User: The target is an ester cyclase from the Terrabacteria group: MDPTSAARRWADTWSRAWPQRDVEAIAALYADGAVYRSPAFGPPDLGLSGVRRYLNENLPAEENIECWFGQPIVSGDRAAIEWWGSWTEQNQELSFAGVTVLRFDDRGKVVEHRDYDNHVERRQPPYADW

The starting design is a 69-residue minibinder: MTYEELQKIADKKGEKLVDEMEKTGERETSIPAEDMTDYKKNGITLALHQHRHRPLLIPEGDKVRIIKR

Backbone model:
């Protein structure tokens, strides 16, 4: 699968599965040996078990998830995909605006995932021409 | 005391707080706002990152809420 198609599939899957907290749909995007970093300052979550652990620890705490994904920026086997997410967690309204940097294998599975983001303590949709 | 020494003390306090949160399983705690120095903020934030969390430190009245995410 070419990297552009893999990046679009990643974005389309996350946009649907994240609000549904569908851990298995998201995990299916990742290779067995994936390296998942969120945040960049911490140790990675390794492999599909690491990806599932990250998702199972975080998604249940996120209530009323809204999300938006941008058009992928692709170069070789790597992609950068902008996203915004808003949810309620521990009675705190939150919004994150970020980018995920990905690398794909020949099957279009994610082998590297790194998140970079900013947040505010309110629900904030993307600006009008995002 | 040097900035380096102050930060090392705060890092140890950050690890202790995170260890307590991990043992109890609580996703949130708080400390008095007067106790949240910049050194403690950095120490708590680093400790939570090293434990695979994405922390939120939210001032609220006379306390700072710490959500480990």
């Amino acid at each position: 699968m070419d990297p552009t198609s893999a990046a679009r599939r990643w974005a389309d899957t996350w946009s649907r599965a994240w609000p549904q907290r569908d851990v298995e749909a998201i995990a299916a995007l990742y290779a067995d040996g994936a390296v998942y970093r969120s945040p960049a300052f911490g140790p990675p979550d390794l492999g599909l078990s690491g990806v599932r652990r990250y998702l199972n620890e975080n998604l249940p705490a996120e209530e009323n998830i809204e999300c938006w994904f941008g058009q992928p920026i692709v170069s070789g086997d790597r992609a950068a995909i902008e996203w915004w997410g808003s949810w309620t967690e521990q009675n705190q309204e939150l919004s994150f605006a970020g980018v995920t940097v990905l690398r794909f294998d020949d099957r279009g599975k994610v082998v590297e995932h790194r998140d970079y983001d900013n947040h505010v303590e309110r629900r904030q949709p993307p600006y009008a021409d995002w | 005391m040097t900035y380096e020494e102050l930060q090392k003390i705060a890092d140890k306090k950050g690890e202790k707080l995170v260890d307590e949160m991990e043992k109890t399983g609580e996703r949130e705690t708080s400390i008095p706002a007067e106790d949240m120095t910049d050194y403690k903020k950095n120490g708590i934030t680093l400790a939570l990152h090293q434990h695979r969390h994405r922390p939120l430190l939210i001032p609220e009245g006379d306390k700072v809420r710490i959500i480990k995410r």

How does it sit on the target?

Model: All structures and outcomes here are computed, not measured. In the binder's second helix, His49 and Gln50 meet the target loop around Phe41, and binder Arg52 follows, pairing with target Asp45. Along the second strand, binder Arg54 reaches target Asp117, while binder Leu56 and Ile58 cover the area around target Leu94 and Gln92. Binder Arg27, Arg65, Ile67 and Arg69 gather around target Glu89 and Gln90.

User: Call the best binder so far the parent, and make each mutant from it. What does p.Ile58Lys do?

Model: It is predicted to bind worse. Binder Ile58 rests against target Gln92 and Glu121. The mutant cannot be placed reliably, but flexible, charged lysine may fit there less snugly than branched isoleucine.

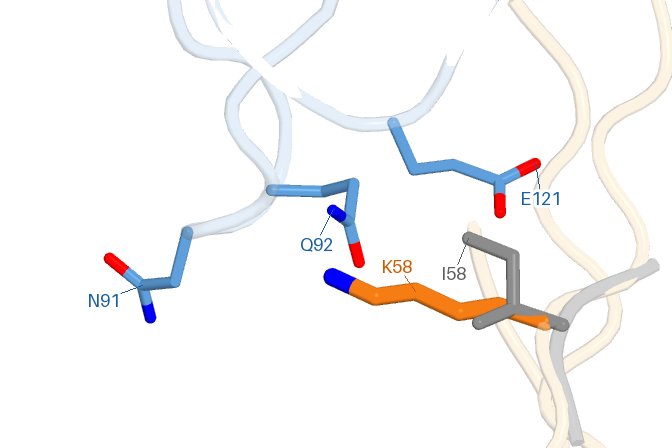
Binder p.Ile58Lys is overlaid on the parent's pose, with the old side chain gray, the new one orange, and target Asn91, Gln92 and Glu121 blue. The close-ups each come from a single predicted structure, whose polar contacts are dashed; the discussion ignores those that don't recur across predictions.

User: And p.Leu56Met?

Model: Predicted binding is about unchanged, so the parent stays. Leucine touches target Leu94 and His119, whereas methionine keeps only Leu94. Small shifts elsewhere, including binder Arg54 reaching target Phe96, may compensate.

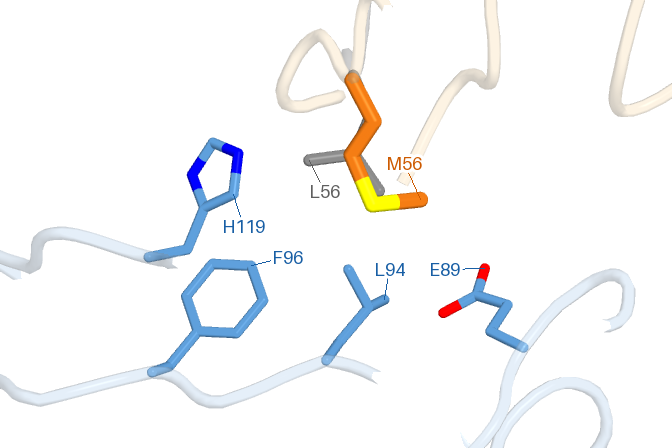
Binder p.Leu56Met is shown with target Leu94, Phe96 and His119.

User: What about p.Arg65Trp/p.Arg69Tyr, in the third strand?

Model: This mutant is less likely to bind, by the model. Binder Arg65 hydrogen-bonds to target Gln92 and the Gln90 backbone, while binder Arg69 forms a salt bridge with target Glu89 and touches Phe96. With two aromatics substituted, the pose is uncertain, and neither can be blamed individually.

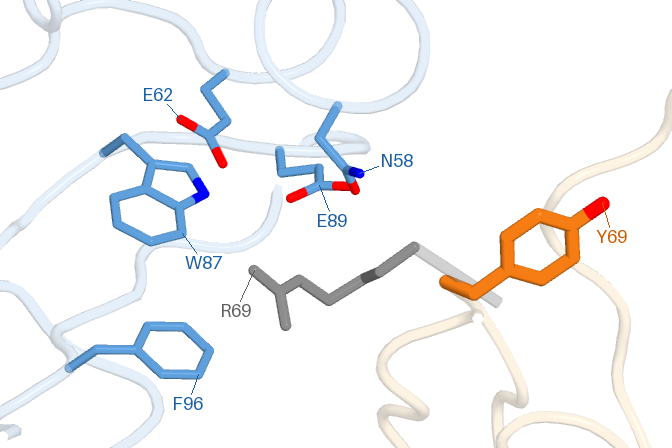
Binder p.Arg69Tyr is overlaid on the parent's pose near target Trp87, Glu89 and Phe96.

User: How does p.Arg27Gly/p.His49Glu fare?

Model: It is inferior by the score. Glycine cannot reproduce binder Arg27's salt bridge to target Glu89, and glutamate lacks the ring that binder His49 lays against target Pro39 and Phe41. Either loss could matter, and no dependable pose emerges.

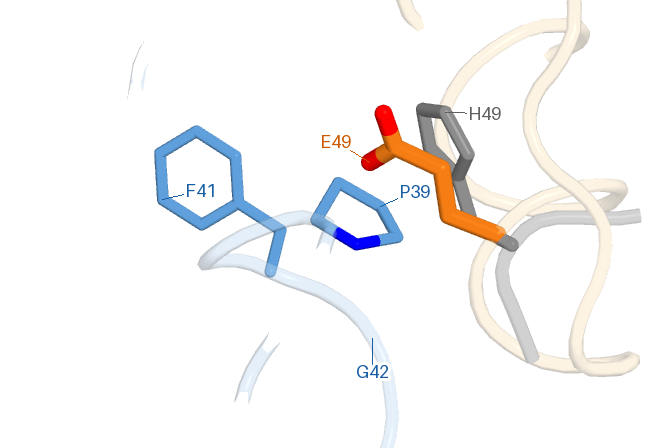
Binder p.His49Glu appears beside target Pro39, Phe41 and Gly42.

User: What happens with p.Arg52Phe?

Model: It is expected to reduce affinity. This loop arginine touches target Pro43, hydrogen-bonds to the Pro44 backbone and pairs with Asp45, despite target Arg53 nearby. Phenylalanine's placement is unresolved, but it can supply neither polar interaction.

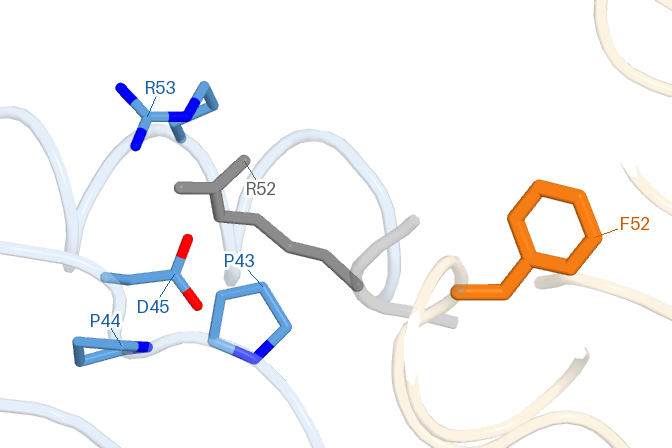
Binder p.Arg52Phe is drawn with target Pro43, Pro44, Asp45 and Arg53.

User: And p.Arg65Glu?

Model: The mutant is predicted to bind worse, and its pose is unsettled. Glutamate cannot donate a hydrogen bond to the target Gln90 backbone as arginine does, and its charge probably suits this acidic region poorly.

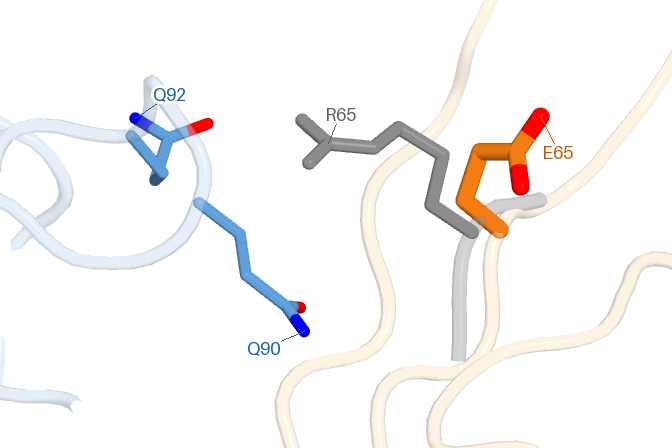
Binder p.Arg65Glu is shown near target Gln90 and Gln92.

User: What about p.Arg65Asn/p.Arg69Glu?

Model: By the model, it is less likely to bind. Asparagine may be too short to reach target Gln90, and glutamate would face target Glu89 with a like charge. Without a trustworthy pose, both explanations remain inferences.

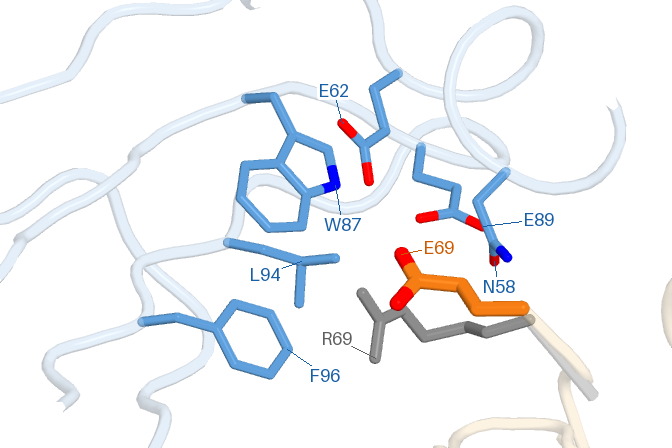
Binder p.Arg69Glu is overlaid on the parent's pose near target Glu62, Glu89 and Phe96.

User: How does p.Gln50Phe compare?

Model: By the score, it is inferior. Binder Gln50 hydrogen-bonds to the backbone of target Phe41. A phenyl ring cannot make that bond, which may be why the mutant finds no clear pose.

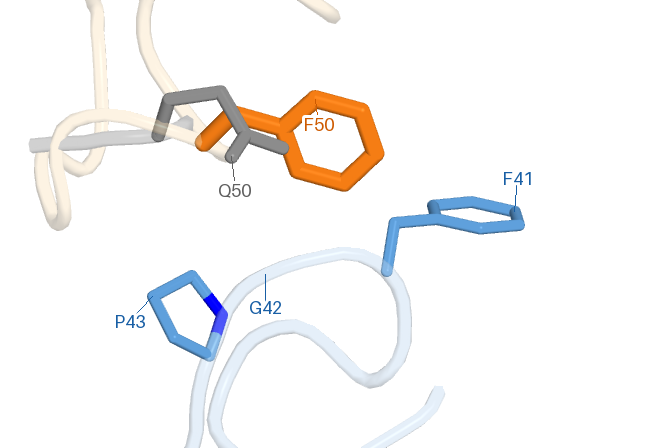
Binder p.Gln50Phe appears with target Phe41, Gly42 and Pro43.

User: What does p.Arg54Lys do?

Model: It is expected to enhance affinity, and this mutant becomes the parent. Lysine preserves the salt bridge to target Asp117 and the packing against Ser38 and Pro39, while trading a hydrogen bond with target Tyr54 for one with Ser38. The smaller charged group may fit more comfortably. Elsewhere, binder Arg69 shifts its packing from target Glu89 to Trp87.

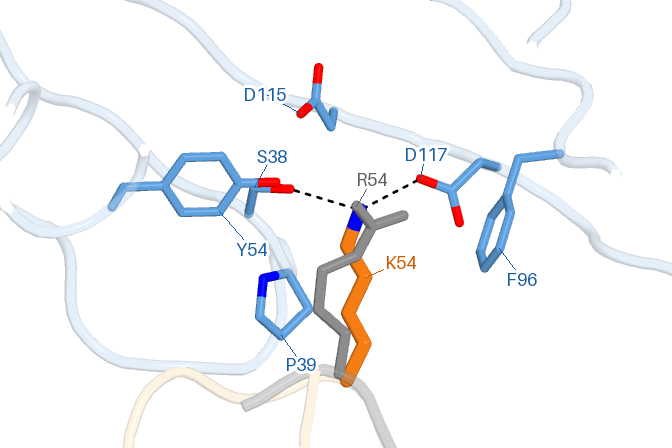
Binder p.Arg54Lys is shown among target Ser38, Pro39, Tyr54 and Asp117.

User: And p.Arg27Asp?

Model: This mutant is predicted to bind far worse. In the parent, this loop arginine pairs with target Glu89, touches Ala61 and hydrogen-bonds to the Glu57 backbone. No reliable pose results, but a short, negative side chain is plausibly repelled by those glutamates.

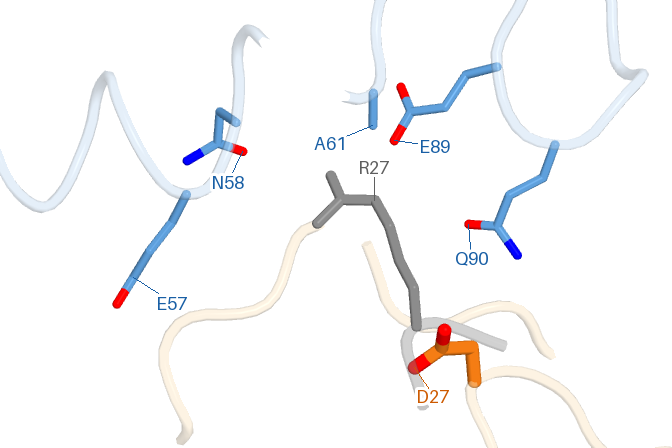
Binder p.Arg27Asp is drawn with target Glu57, Ala61 and Glu89.

User: What about p.Arg69Thr?

Model: It is superior by the score and is carried forward. The terminal arginine has salt bridges to target Glu62 and Glu89 and leans on Trp87 and Phe96; threonine instead hydrogen-bonds to Glu89. Binder Glu28 and His53 gain packing against target Gln90 and Glu57 respectively, though binder Glu22 nears the like-charged target Glu57. A smaller terminal residue may let the wider interface settle, outweighing the lost salt bridges.

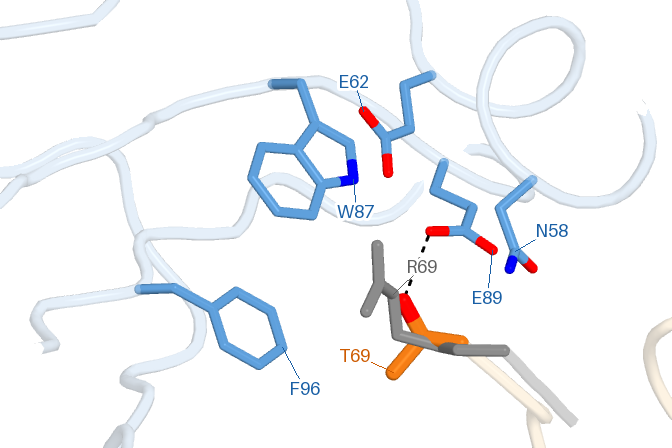
Binder p.Arg69Thr appears with target Glu62, Trp87, Glu89 and Phe96.

User: How does p.Glu22Arg/p.Arg65Gln fare?

Model: It is much less likely to bind, by the model. Reversing binder Glu22's charge, in the first helix, could relieve repulsion from target Glu57, but glutamine may miss binder Arg65's bond to the target Gln90 backbone. The pose is uncertain, and the two effects cannot be separated.

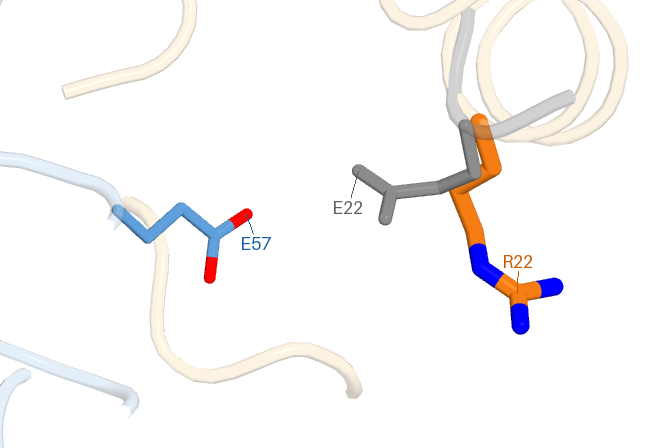
Binder p.Glu22Arg is overlaid on the parent's pose beside target Glu57.

User: What happens with p.Lys54Ile?

Model: It is expected to reduce affinity sharply. Isoleucine can replace neither lysine's salt bridge to target Asp117 nor its hydrogen bond to Ser38. The mutant has no convincing placement, perhaps because those polar groups lose their partner.

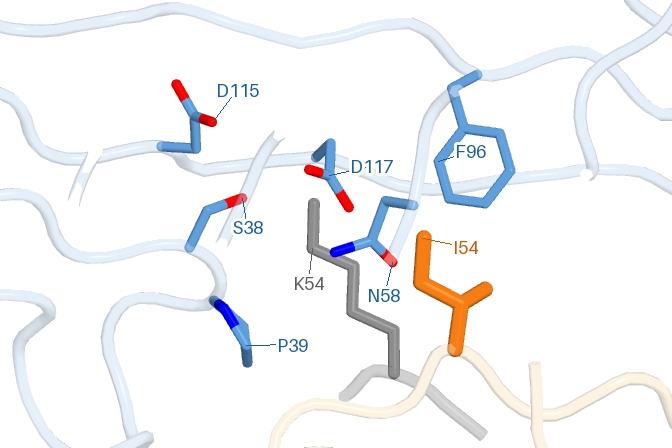
Binder p.Lys54Ile is shown with target Ser38, Pro39 and Asp117.

User: And p.Arg52Lys/p.Lys68Gly?

Model: The pair is far inferior by the score, with no settled pose. Lysine retains the charge but may not span target Asp45 and the Pro44 backbone as arginine does. Binder Lys68 only grazes target Glu57 and Glu89, yet glycine could loosen the binder's third strand. Either mutation may be responsible.

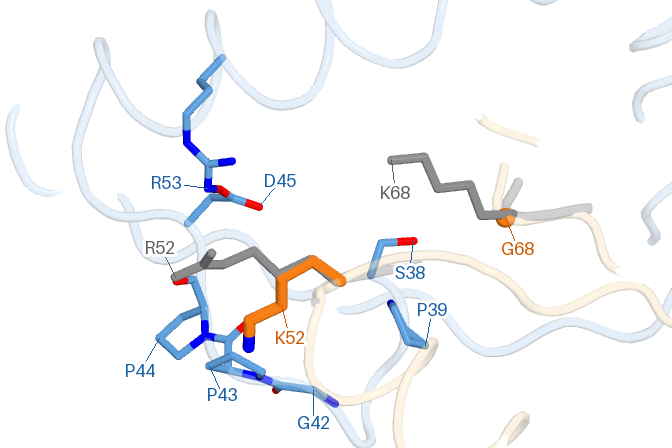
Binder p.Arg52Lys/p.Lys68Gly is overlaid on the parent's pose, with target Pro43, Pro44 and Asp45 drawn.

User: What about p.Lys40Met/p.Leu56Val?

Model: This mutant is predicted to bind better and becomes the parent. Binder position 40, in the second helix, makes no lasting target contact with either side chain. Valine keeps leucine's packing against target Leu94 and His119, and binder Ile67 gains contact with target Gln92. Valine's preference for strands may help, but neither mutation can take sole credit.

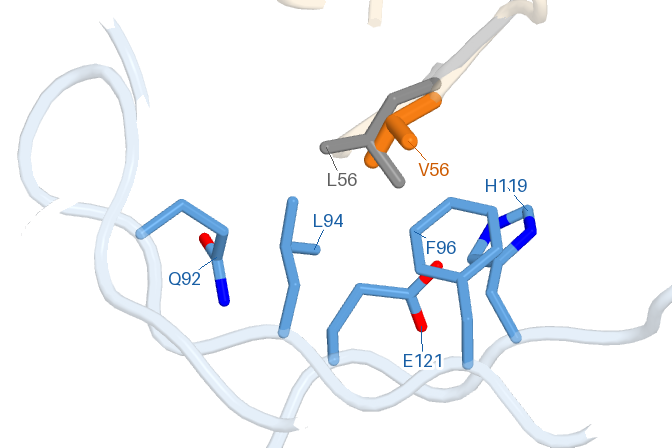
Binder p.Leu56Val appears near target Gln92, Leu94 and His119.

User: How does p.Arg52Lys/p.Arg65Glu compare?

Model: By the model, it is far less likely to bind. The two arginines hydrogen-bond to the target backbone at Pro44 and Gln90, and without them the pose is unresolved. Since p.Arg65Glu is unfavorable alone, it probably contributes; the lysine's share is unknown.

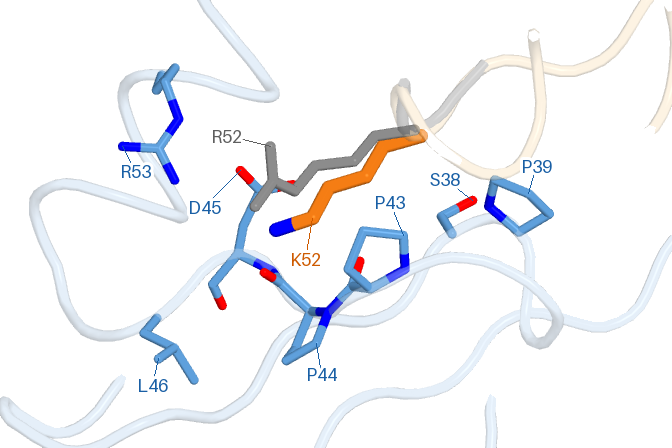
Binder p.Arg52Lys is overlaid on the parent's pose near target Pro44, Asp45 and Arg53.

User: What does p.Val56Trp do?

Model: It is predicted to bind much worse. Valine nestles against target Leu94 and His119, where leucine and methionine are also accommodated. Tryptophan yields no dependable pose and is probably too bulky.

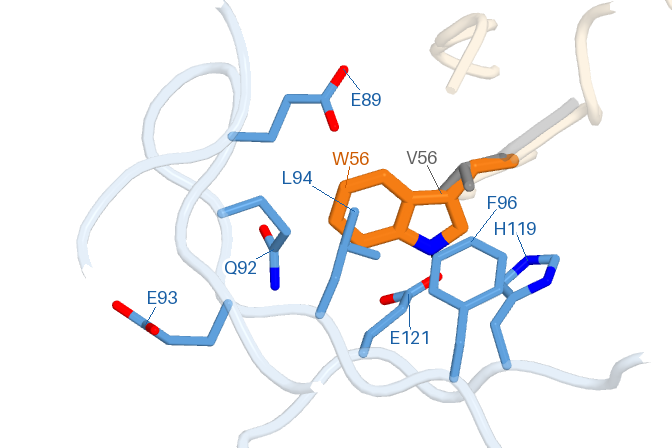
Binder p.Val56Trp is drawn among target Leu94, Phe96 and His119.

User: And p.Arg27Leu/p.Val56Ala?

Model: Together they are expected to reduce affinity greatly. Leucine cannot keep binder Arg27's salt bridge to target Glu89 or its hydrogen bonds to Asn58 and the Glu57 backbone. Alanine may leave a gap beside target Leu94 and His119. The pose is unclear, as is each mutation's share.

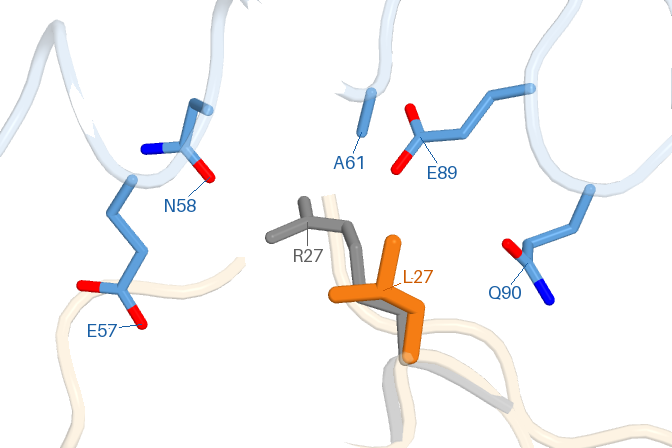
Binder p.Arg27Leu is overlaid on the parent's pose near target Glu57, Asn58 and Glu89.

User: What about p.Lys54Val?

Model: It is inferior by the score. Valine touches target Pro39 and Phe96 but loses the bonds to Ser38 and Asp117, while binder Arg52 adds packing against target Asp45. As with isoleucine, a nonpolar side chain seems a poor substitute for the charged one.

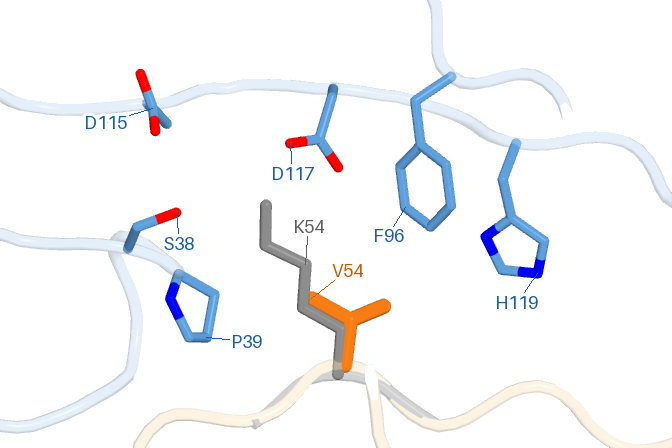
Binder p.Lys54Val is shown with target Ser38, Pro39, Phe96 and Asp117.

User: Which design is best overall?

Model: The mutant carrying p.Lys40Met/p.Arg54Lys/p.Leu56Val/p.Arg69Thr is predicted to bind far better than the start, and its interface is modelled with confidence.

Its sequence is: MTYEELQKIADKKGEKLVDEMEKTGERETSIPAEDMTDYMKNGITLALHQHRHKPVLIPEGDKVRIIKT

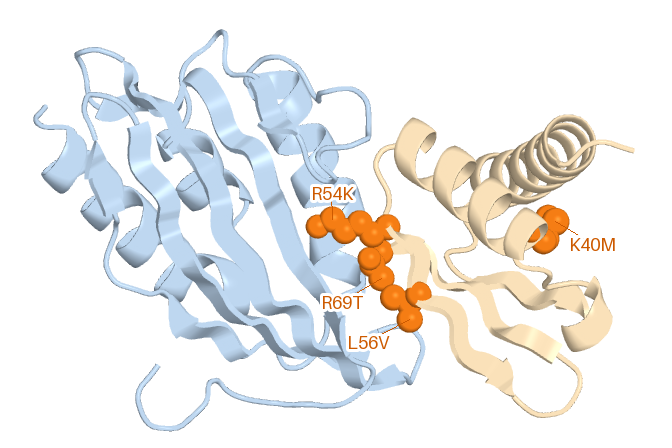
The whole final complex shows the target in pale blue and the binder in pale orange, with side chains that differ from the start as orange spheres.

User: What does this target want from a binder?

Model: The predictions favor well-placed positive side chains that also donate hydrogen bonds: binder Arg27 at target Glu89, binder Arg52 at target Asp45 and Pro44, binder Lys54 at target Asp117 and Ser38, and binder Arg65 at the target Gln90 backbone. Arginine is not preferred everywhere, since lysine outranks it at binder position 54 and neutral threonine at 69.

Around these anchors, they favor moderately sized hydrophobic residues: binder Val56 against target Leu94 and His119, and binder Ile58 against target Gln92 and Glu121. They also support keeping binder His49 and Gln50, although the former is never changed alone and the latter shows no steady contact in the final complex.

On the binder, they disfavor acids at 27 and 65, nonpolar replacements at 50, 52 and 54, lysine at 58, and a bulky ring at 56.